Scientist: This site on a plasmid stabilization system protein from Cyanophyceae mixes aromatic and aliphatic side chains with charged ones. A binder must cover greasy surface while compensating any polar groups it takes out of water.

The target is: MSERYTLRIAKTAEKDLLDLQAKQYKQVVSKILSLQGNPRPQDCKALKGYLGGYRVDQGEYRILYTIDDENKLVDVFRVDKRNDDEVYQNL

The starting nanobody is: QLQLVESGGGLVQPGGSLRLSCEASGFTFEDYFMGWYRQAPGKQRELVAYITISGTKFYADSVKGRFTISRDNAKNTVYLQMNSLRPEDTAIYYCAKPRDISYITGDNYWGKGTPVTVSS

Predicted structure:
């Protein structure tokens, strides 16, 4: 039986999602929902120095989340526009 | 104006327990991941635990099963319950607030720290 993860959307990610236009919203939410069945898709990347943190991309956007395997929980905390230089300025 | 004030450190025997507290002010506490780091003499500061905005908890392997992080958003406080303490847990423990709500690596605001000594 495949394990299904519980999905949480942090309020910060909720705000991020509300700023998306309708097409991007549908695509990003669809990707987020898919993490319940596969929290580590082939295109995910671990966040350096961020224990349990991951990213996946959807179009122009990246989705930042944590995976808690013990409790089967995916916690999405950020959705923002992909711009490797601007994004990593805060790291 | 931004302040992180740790308390609860001290001297304890191996196998003992301590509860650290960090009272935060000057920012919207509930919007941020919060973390505990520690620094032993001569070593780099290392992550001990962090707790997400949604309350998900993560622990360094060295403390997993012995330490518990928690938060009380009504009191702007993050806690670290430390059980089954070992001499290698001896360090100054720091409360950390990430500069950005997304990241906790390297770019944190820090408290002054609370020393913990585990010795017989």
């Amino acid at each position: 039986m495949s394990e299904r993860y519980t999905l949480r959307i942090a309020k910060t990610a909720e705000k991020d999602l509300l700023d998306l236009q309708a097409k991007q919203y549908k695509q990003v939410v669809s990707k987020i929902l898919s993490l319940q069945g596969n929290p580590r898709p082939q295109d995910c990347k671990a966040l350096k120095g961020y224990l349990g943190g991951y990213r996946v991309d959807q179009g122009e956007y990246r989705i930042l989340y944590t995976i808690d395997d013990e409790n089967k929980l995916v916690d999405v905390f950020r959705v923002d526009k992909r711009n490797d230089d601007e994004v990593y300025q805060n790291l | 104006q931004l302040q992180l004030v740790e308390s609860g450190g001290g001297l304890v025997q191996p196998g003992g327990s301590l509860r650290l507290s960090c009272e935060a002010s000057g920012f919207t506490f509930e919007d941020y991941f919060m973390g505990w780091y520690r620094q032993a003499p001569g070593k780099q500061r290392e992550l001990v635990a962090y707790i997400t905005i949604s309350g998900t908890k993560f622990y360094a392997d060295s403390v997993k099963g012995r330490f518990t992080i928690s938060r009380d958003n009504a009191k702007n406080t993050v806690y670290l319950q430390m059980n089954s303490l070992r001499p290698e847990d001896t360090a100054i423990y720091y409360c950390a607030k990430p500069r950005d709500i997304s990241y906790i690596t390297g770019d944190n605001y820090w408290g002054k720290g609370t020393p913990v000594t585990v010795s017989s």

Colleague: All structures and binding effects here are computed, and none is measured. Numbering is sequential along each chain, without an antibody scheme. Each trial is compared with the parent sequence, the best design so far.

Scientist: Does F33W+I104L gain affinity?

Colleague: No, predicted affinity falls sharply. In the parent sequence, CDR1 Phe33 rests against target Tyr50 and Phe77, and CDR3 Ile104 also meets that tyrosine. The mutant has no reliable pose, so contacts cannot tell us which mutation is responsible.

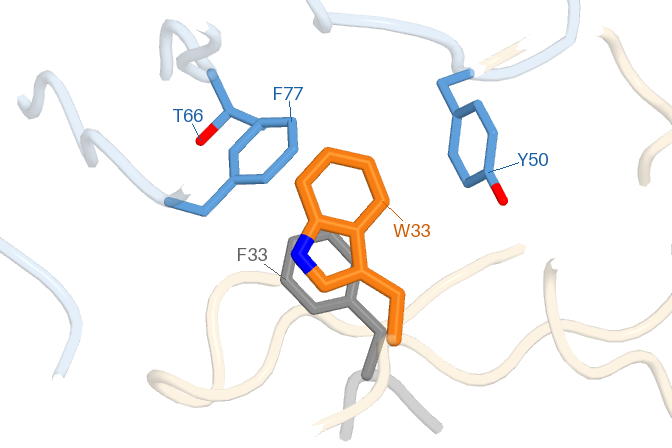
F33W beside target Tyr50, Thr66 and Phe77, with the old side chain gray, the new orange and target residues blue. Throughout, dashed lines are the polar contacts of just the one model drawn; the text goes by what most predictions agree on, which may be fewer bonds.

Scientist: Quick check on T105G: gain, loss, or wash?

Colleague: A predicted gain, and it enters the parent sequence. Either residue at this CDR3 position only grazes target Lys48. Elsewhere, binder Ser102 gains a hydrogen bond to target Asp80, while binder Phe58 leaves target Leu51. Glycine's flexibility may let the loop settle differently.

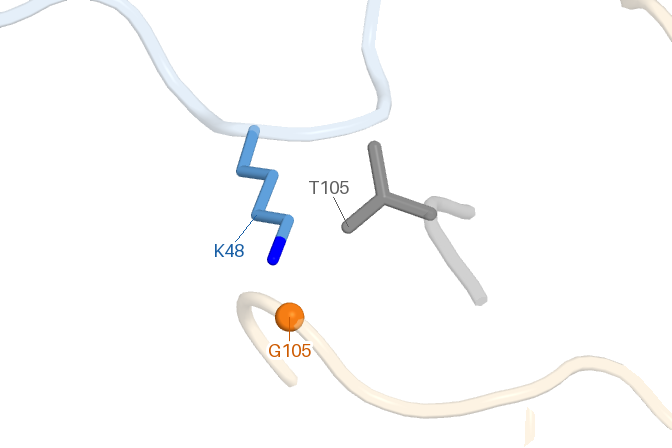
T105G near target Lys48, with the old binder overlaid on the new pose.

Scientist: Could you say whether I101L+I104P is favourable?

Colleague: Yes, it is predicted to be favourable, and both are kept. In CDR3, Ile101 contacts target Arg78, whereas Leu101 meets target Tyr50 and Phe77. Pro104 retains contact with target Leu47 and adds target Tyr50. Aromatic faces plausibly suit these nonpolar side chains, though neither mutation is isolated.

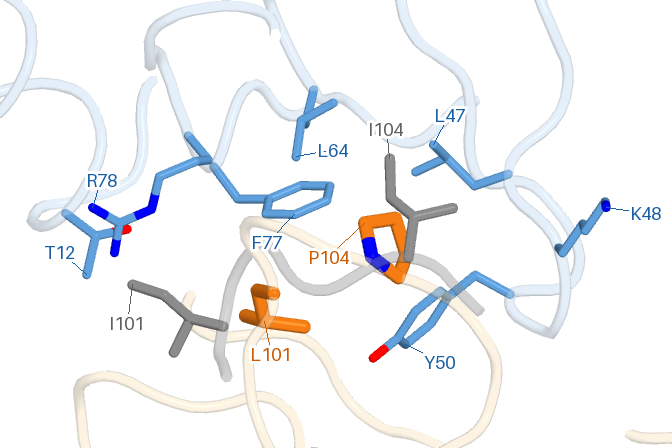
I101L+I104P among target Leu47, Tyr50, Phe77 and Arg78.

Scientist: Is F33M+S54G likely to harm binding?

Colleague: Yes, severe harm is predicted. Met33 keeps target Tyr50 and Phe77 but loses phenylalanine's contact with target Thr66. In CDR2, Gly54 preserves the backbone hydrogen bond to target Arg8, but loses serine's packing there and its bond to target Asp75. Binder Thr52 and Thr56 also lose their bonds to that aspartate, possibly leaving its charge poorly satisfied.

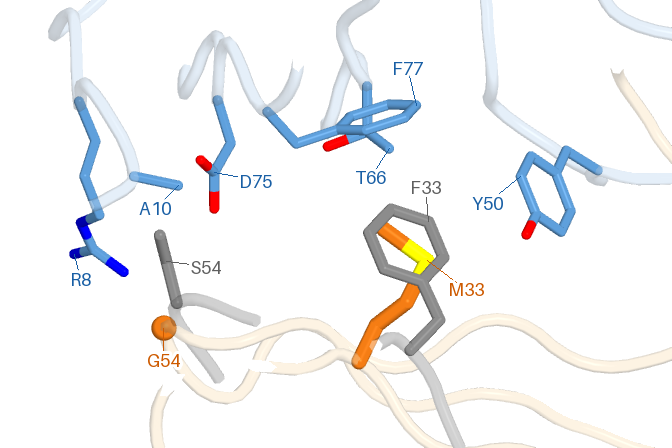
F33M+S54G with target Arg8, Tyr50, Thr66, Asp75 and Phe77.

Scientist: Does G55S+F58I improve affinity?

Colleague: No, modelled affinity drops greatly. CDR2 Phe58 lies across target Gly52, Thr66 and Ile67, while Ile58 meets target Leu51 instead. A branched chain may cover that surface less well than a flat ring. Gly55 only brushes target Arg8 and Ser55 has no stable contact, but it could still affect the loop's shape.

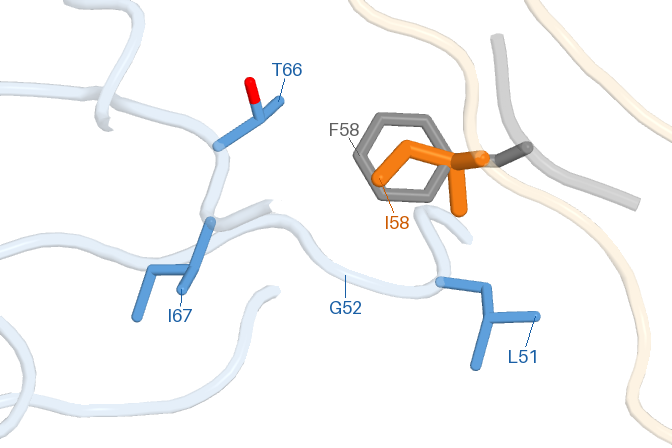
F58I beside target Leu51, Gly52, Thr66 and Ile67.

Scientist: S54G+L101I: gain, loss, or wash?

Colleague: A predicted loss. Without serine's hydroxyl, binder position 54 again loses its bond to target Asp75. Ile101 trades target Tyr50 and Phe77 for Thr12 and Arg78, more polar partners for a hydrocarbon. Either change could contribute.

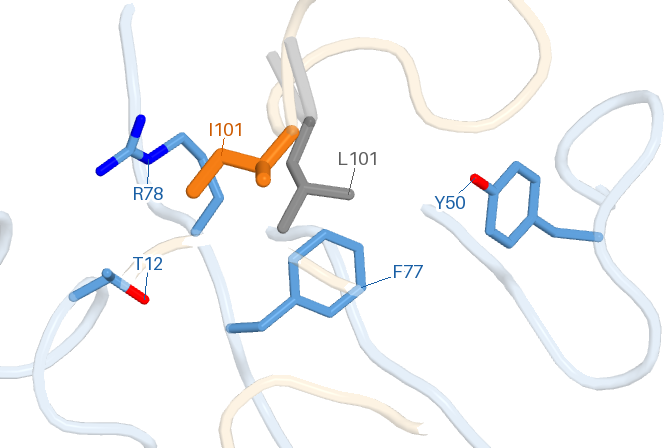
L101I among target Thr12, Tyr50, Phe77 and Arg78.

Scientist: Is I53L a favourable change?

Colleague: No, it is computed to be unfavourable. Both isomers sit against target Ala10 and Thr12, but the CDR2 neighbours Thr52 and Thr56 lose their hydrogen bonds to target Asp75. Moving the side chain's branch point may shift the surrounding loop.

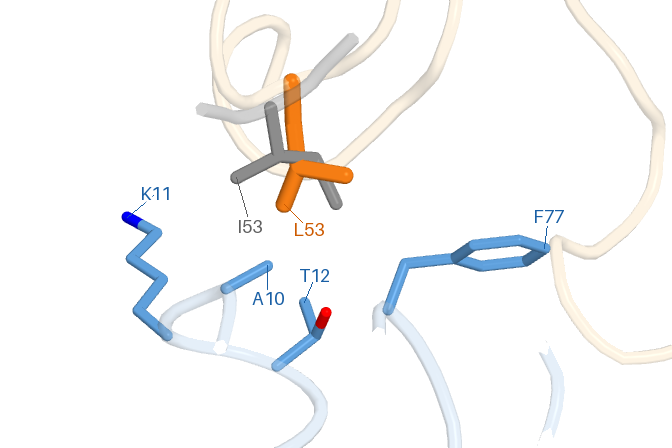
I53L near target Ala10, Lys11, Thr12 and Phe77.

Scientist: Would S54K be harmful?

Colleague: Yes, it is expected to be very harmful. Binder Ser54 hydrogen-bonds to target Arg8 through its backbone, and also to target Asp75. The lysine mutant cannot be placed with confidence. A long cation may fit badly beside the arginine, despite the nearby acid.

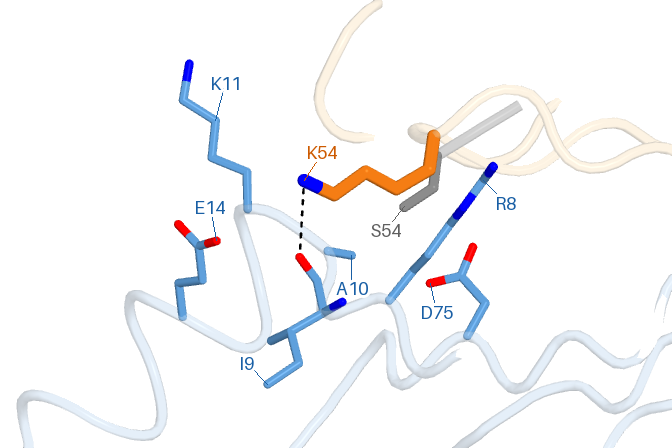
S54K beside target Arg8, Glu14 and Asp75.

Scientist: Does L101I+P104F raise affinity?

Colleague: No, it lowers predicted affinity. Ile101 again leaves the target's aromatic pair for Thr12 and Arg78. Phe104 keeps target Tyr50 but loses target Leu47, and binder Ser102 loses its backbone bond to target Arg62. New contacts elsewhere, with target Leu51 and Tyr50, apparently do not compensate.

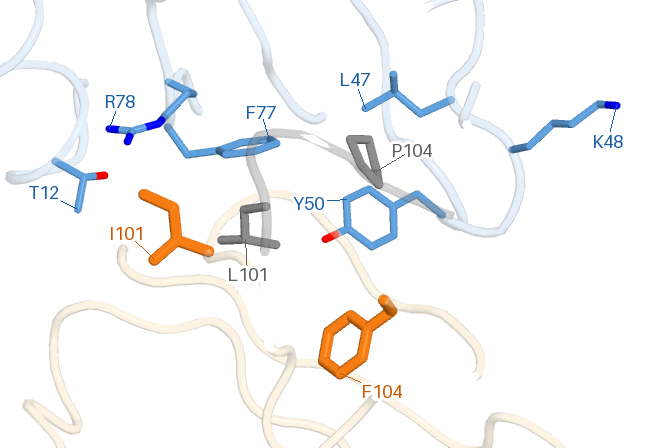
L101I+P104F with target Thr12, Leu47, Tyr50, Phe77 and Arg78.

Scientist: Is D31Y+Y103R a gain, a loss, or a wash?

Colleague: A computed gain, and both join the parent sequence. CDR1 Asp31 contacts target Thr12, while Tyr31 also reaches target Lys11. In CDR3, Tyr103 only skims target Arg62 and Asn83, whereas Arg103 forms a salt bridge with target Glu86. Broader packing and charge pairing may both help, but this trial cannot separate them.

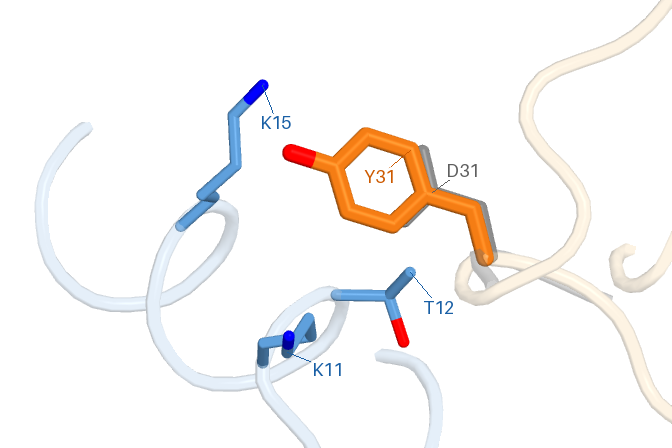
D31Y beside target Lys11, Thr12 and Lys15.

Scientist: Would you call Y31D+Y50S favourable?

Colleague: No, the prediction is strongly unfavourable. The binder's own Tyr50, in CDR2, lies against target Tyr50 and Leu51 and hydrogen-bonds to that leucine's backbone. Serine has a hydroxyl too, but hardly reaches the leucine. Asp31 gives up target Lys11, and binder Glu30 loses its salt bridge to that lysine.

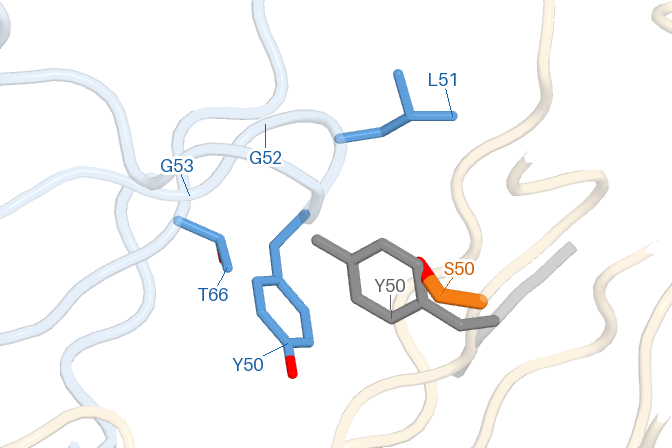
Y50S near target Tyr50, Leu51 and Gly52.

Scientist: Is F33P+F58Y likely to hurt?

Colleague: Yes, badly, by prediction. Binder Phe33 covers target Tyr50, Thr66 and Phe77, and binder Phe58 covers target Gly52, Thr66 and Ile67. Proline removes an aromatic ring and constrains the backbone, while tyrosine adds a hydroxyl. With no trustworthy pose, the cause remains open.

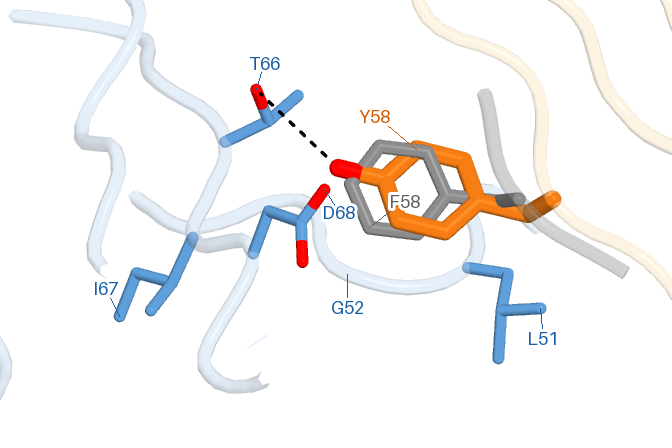
F58Y beside target Gly52, Thr66, Ile67 and Asp68.

Scientist: Is S102W a gain-of-affinity mutation?

Colleague: No, modelled affinity declines. Binder Ser102 bonds to target Asp80 and, through its backbone, to target Arg62. Trp102 exchanges both for packing on target Leu64. Although its CDR3 neighbours gain contacts, the small polar residue seems better suited to these charges.

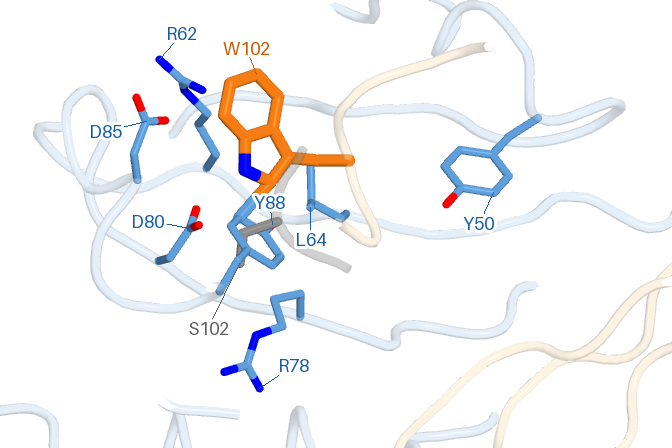
S102W among target Arg62, Leu64 and Asp80.

Scientist: And Y50T+T56H: gain, loss, or wash?

Colleague: A large predicted loss, with no dependable pose. Like serine, threonine is probably too short to reproduce binder Tyr50's packing and its bond to the backbone of target Leu51. Binder Thr56 only lightly contacts target Arg8, Asp68, Leu73 and Asp75, but the bulkier histidine could also contribute.

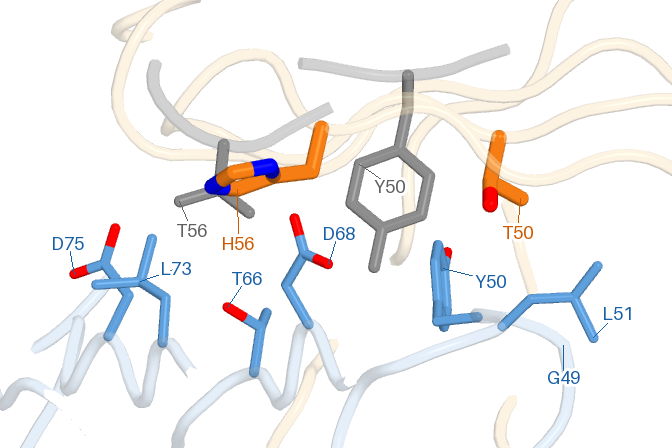
Y50T+T56H with target Tyr50, Leu51, Asp68 and Asp75.

Scientist: Does S102F+P104W favour binding?

Colleague: No, it is modelled as unfavourable. Phe102 meets target Leu64, Phe77 and Tyr88 and makes a backbone bond to target Tyr50. Trp104 also meets that tyrosine, whereas Pro104 has no persistent contact in this parent sequence. However, serine's bonds to target Arg62 and Asp80 disappear again, which may outweigh the added packing.

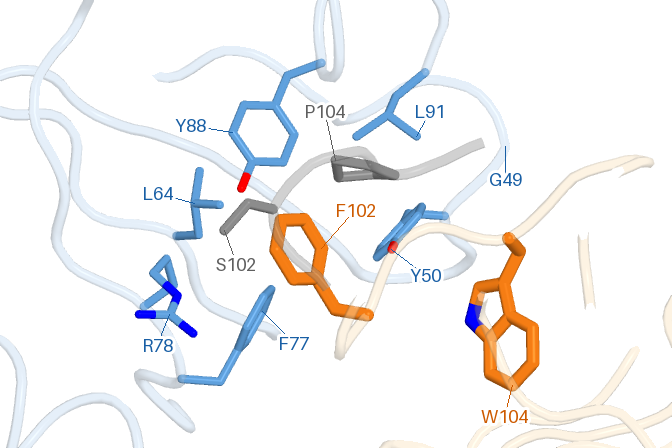
S102F+P104W near target Tyr50, Leu64, Phe77 and Tyr88, with the old binder overlaid on the new pose.

Scientist: Should we expect harm from F33Y+G55H?

Colleague: Yes, the predicted harm is large. Tyr33 adds a hydroxyl where phenylalanine meets target Tyr50, Thr66 and Phe77. His55 replaces a CDR2 glycine that lacks stable contacts but may permit a tight turn. The mutant's pose is too uncertain to distinguish these possibilities.

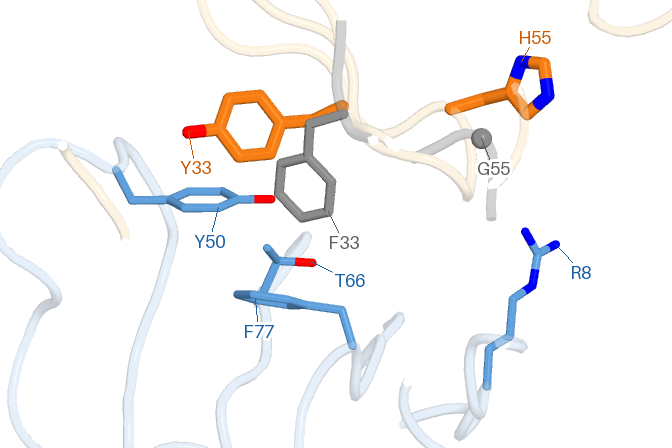
F33Y+G55H with target Arg8, Tyr50, Thr66 and Phe77.

Scientist: Does F33P+G105F increase affinity?

Colleague: No, computed affinity falls steeply. Pro33 scarcely reaches target Tyr50 and loses target Thr66 and Phe77. Phe105 gains packing on target Lys48, where glycine has no steady contact, but that apparently cannot replace the ring at binder position 33.

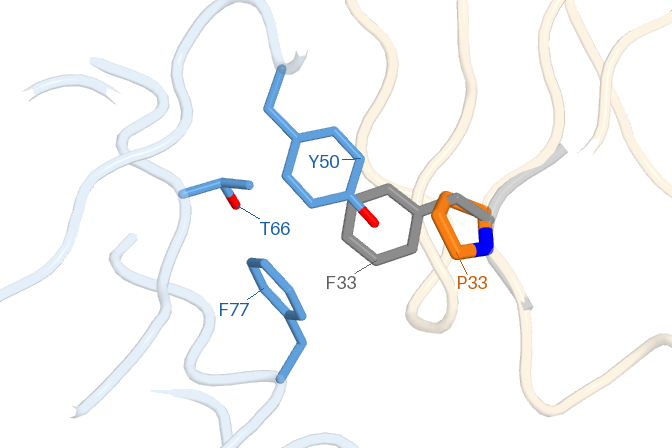
F33P beside target Tyr50, Thr66 and Phe77.

Scientist: Which design comes out best overall?

Colleague: The one carrying D31Y+I101L+Y103R+I104P+T105G. It is predicted to bind far better than the start, with a confidently modelled interface.

Its sequence is: QLQLVESGGGLVQPGGSLRLSCEASGFTFEYYFMGWYRQAPGKQRELVAYITISGTKFYADSVKGRFTISRDNAKNTVYLQMNSLRPEDTAIYYCAKPRDLSRPGGDNYWGKGTPVTVSS

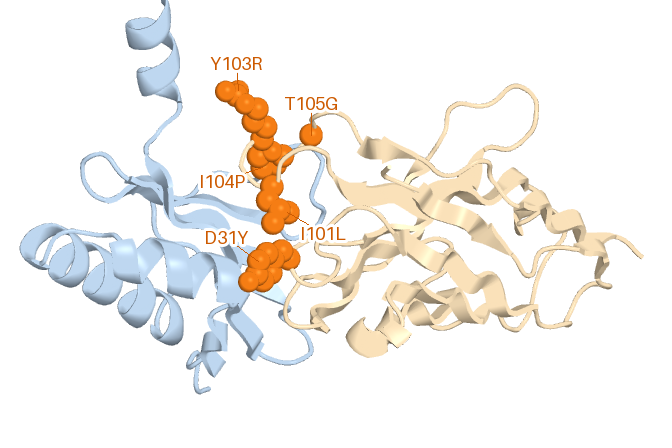
The final complex, with the target pale blue, the binder pale orange and side chains that differ from the start as orange spheres.

Scientist: What does this target want from a binder?

Colleague: The predictions favour an aromatic core: binder Phe33 against target Tyr50, Thr66 and Phe77, binder Tyr50 bonding to the backbone of target Leu51, and binder Phe58 over target Gly52, Thr66 and Ile67. Nearby, they favour isoleucine at binder position 53 and leucine at 101, with small hydrogen-bonding serines at 54 and 102 facing target Asp75 and Asp80.

They also favour binder Tyr31 against target Lys11 and Thr12, binder Arg103 paired with target Glu86, and Pro104 and Gly105 in CDR3. Only positions 53, 54, 102 and 105 are varied alone, so the other preferences are less certain. By these predictions, avoid shrinking or elaborating the core rings, and avoid trading the serines' hydrogen bonds for bulk.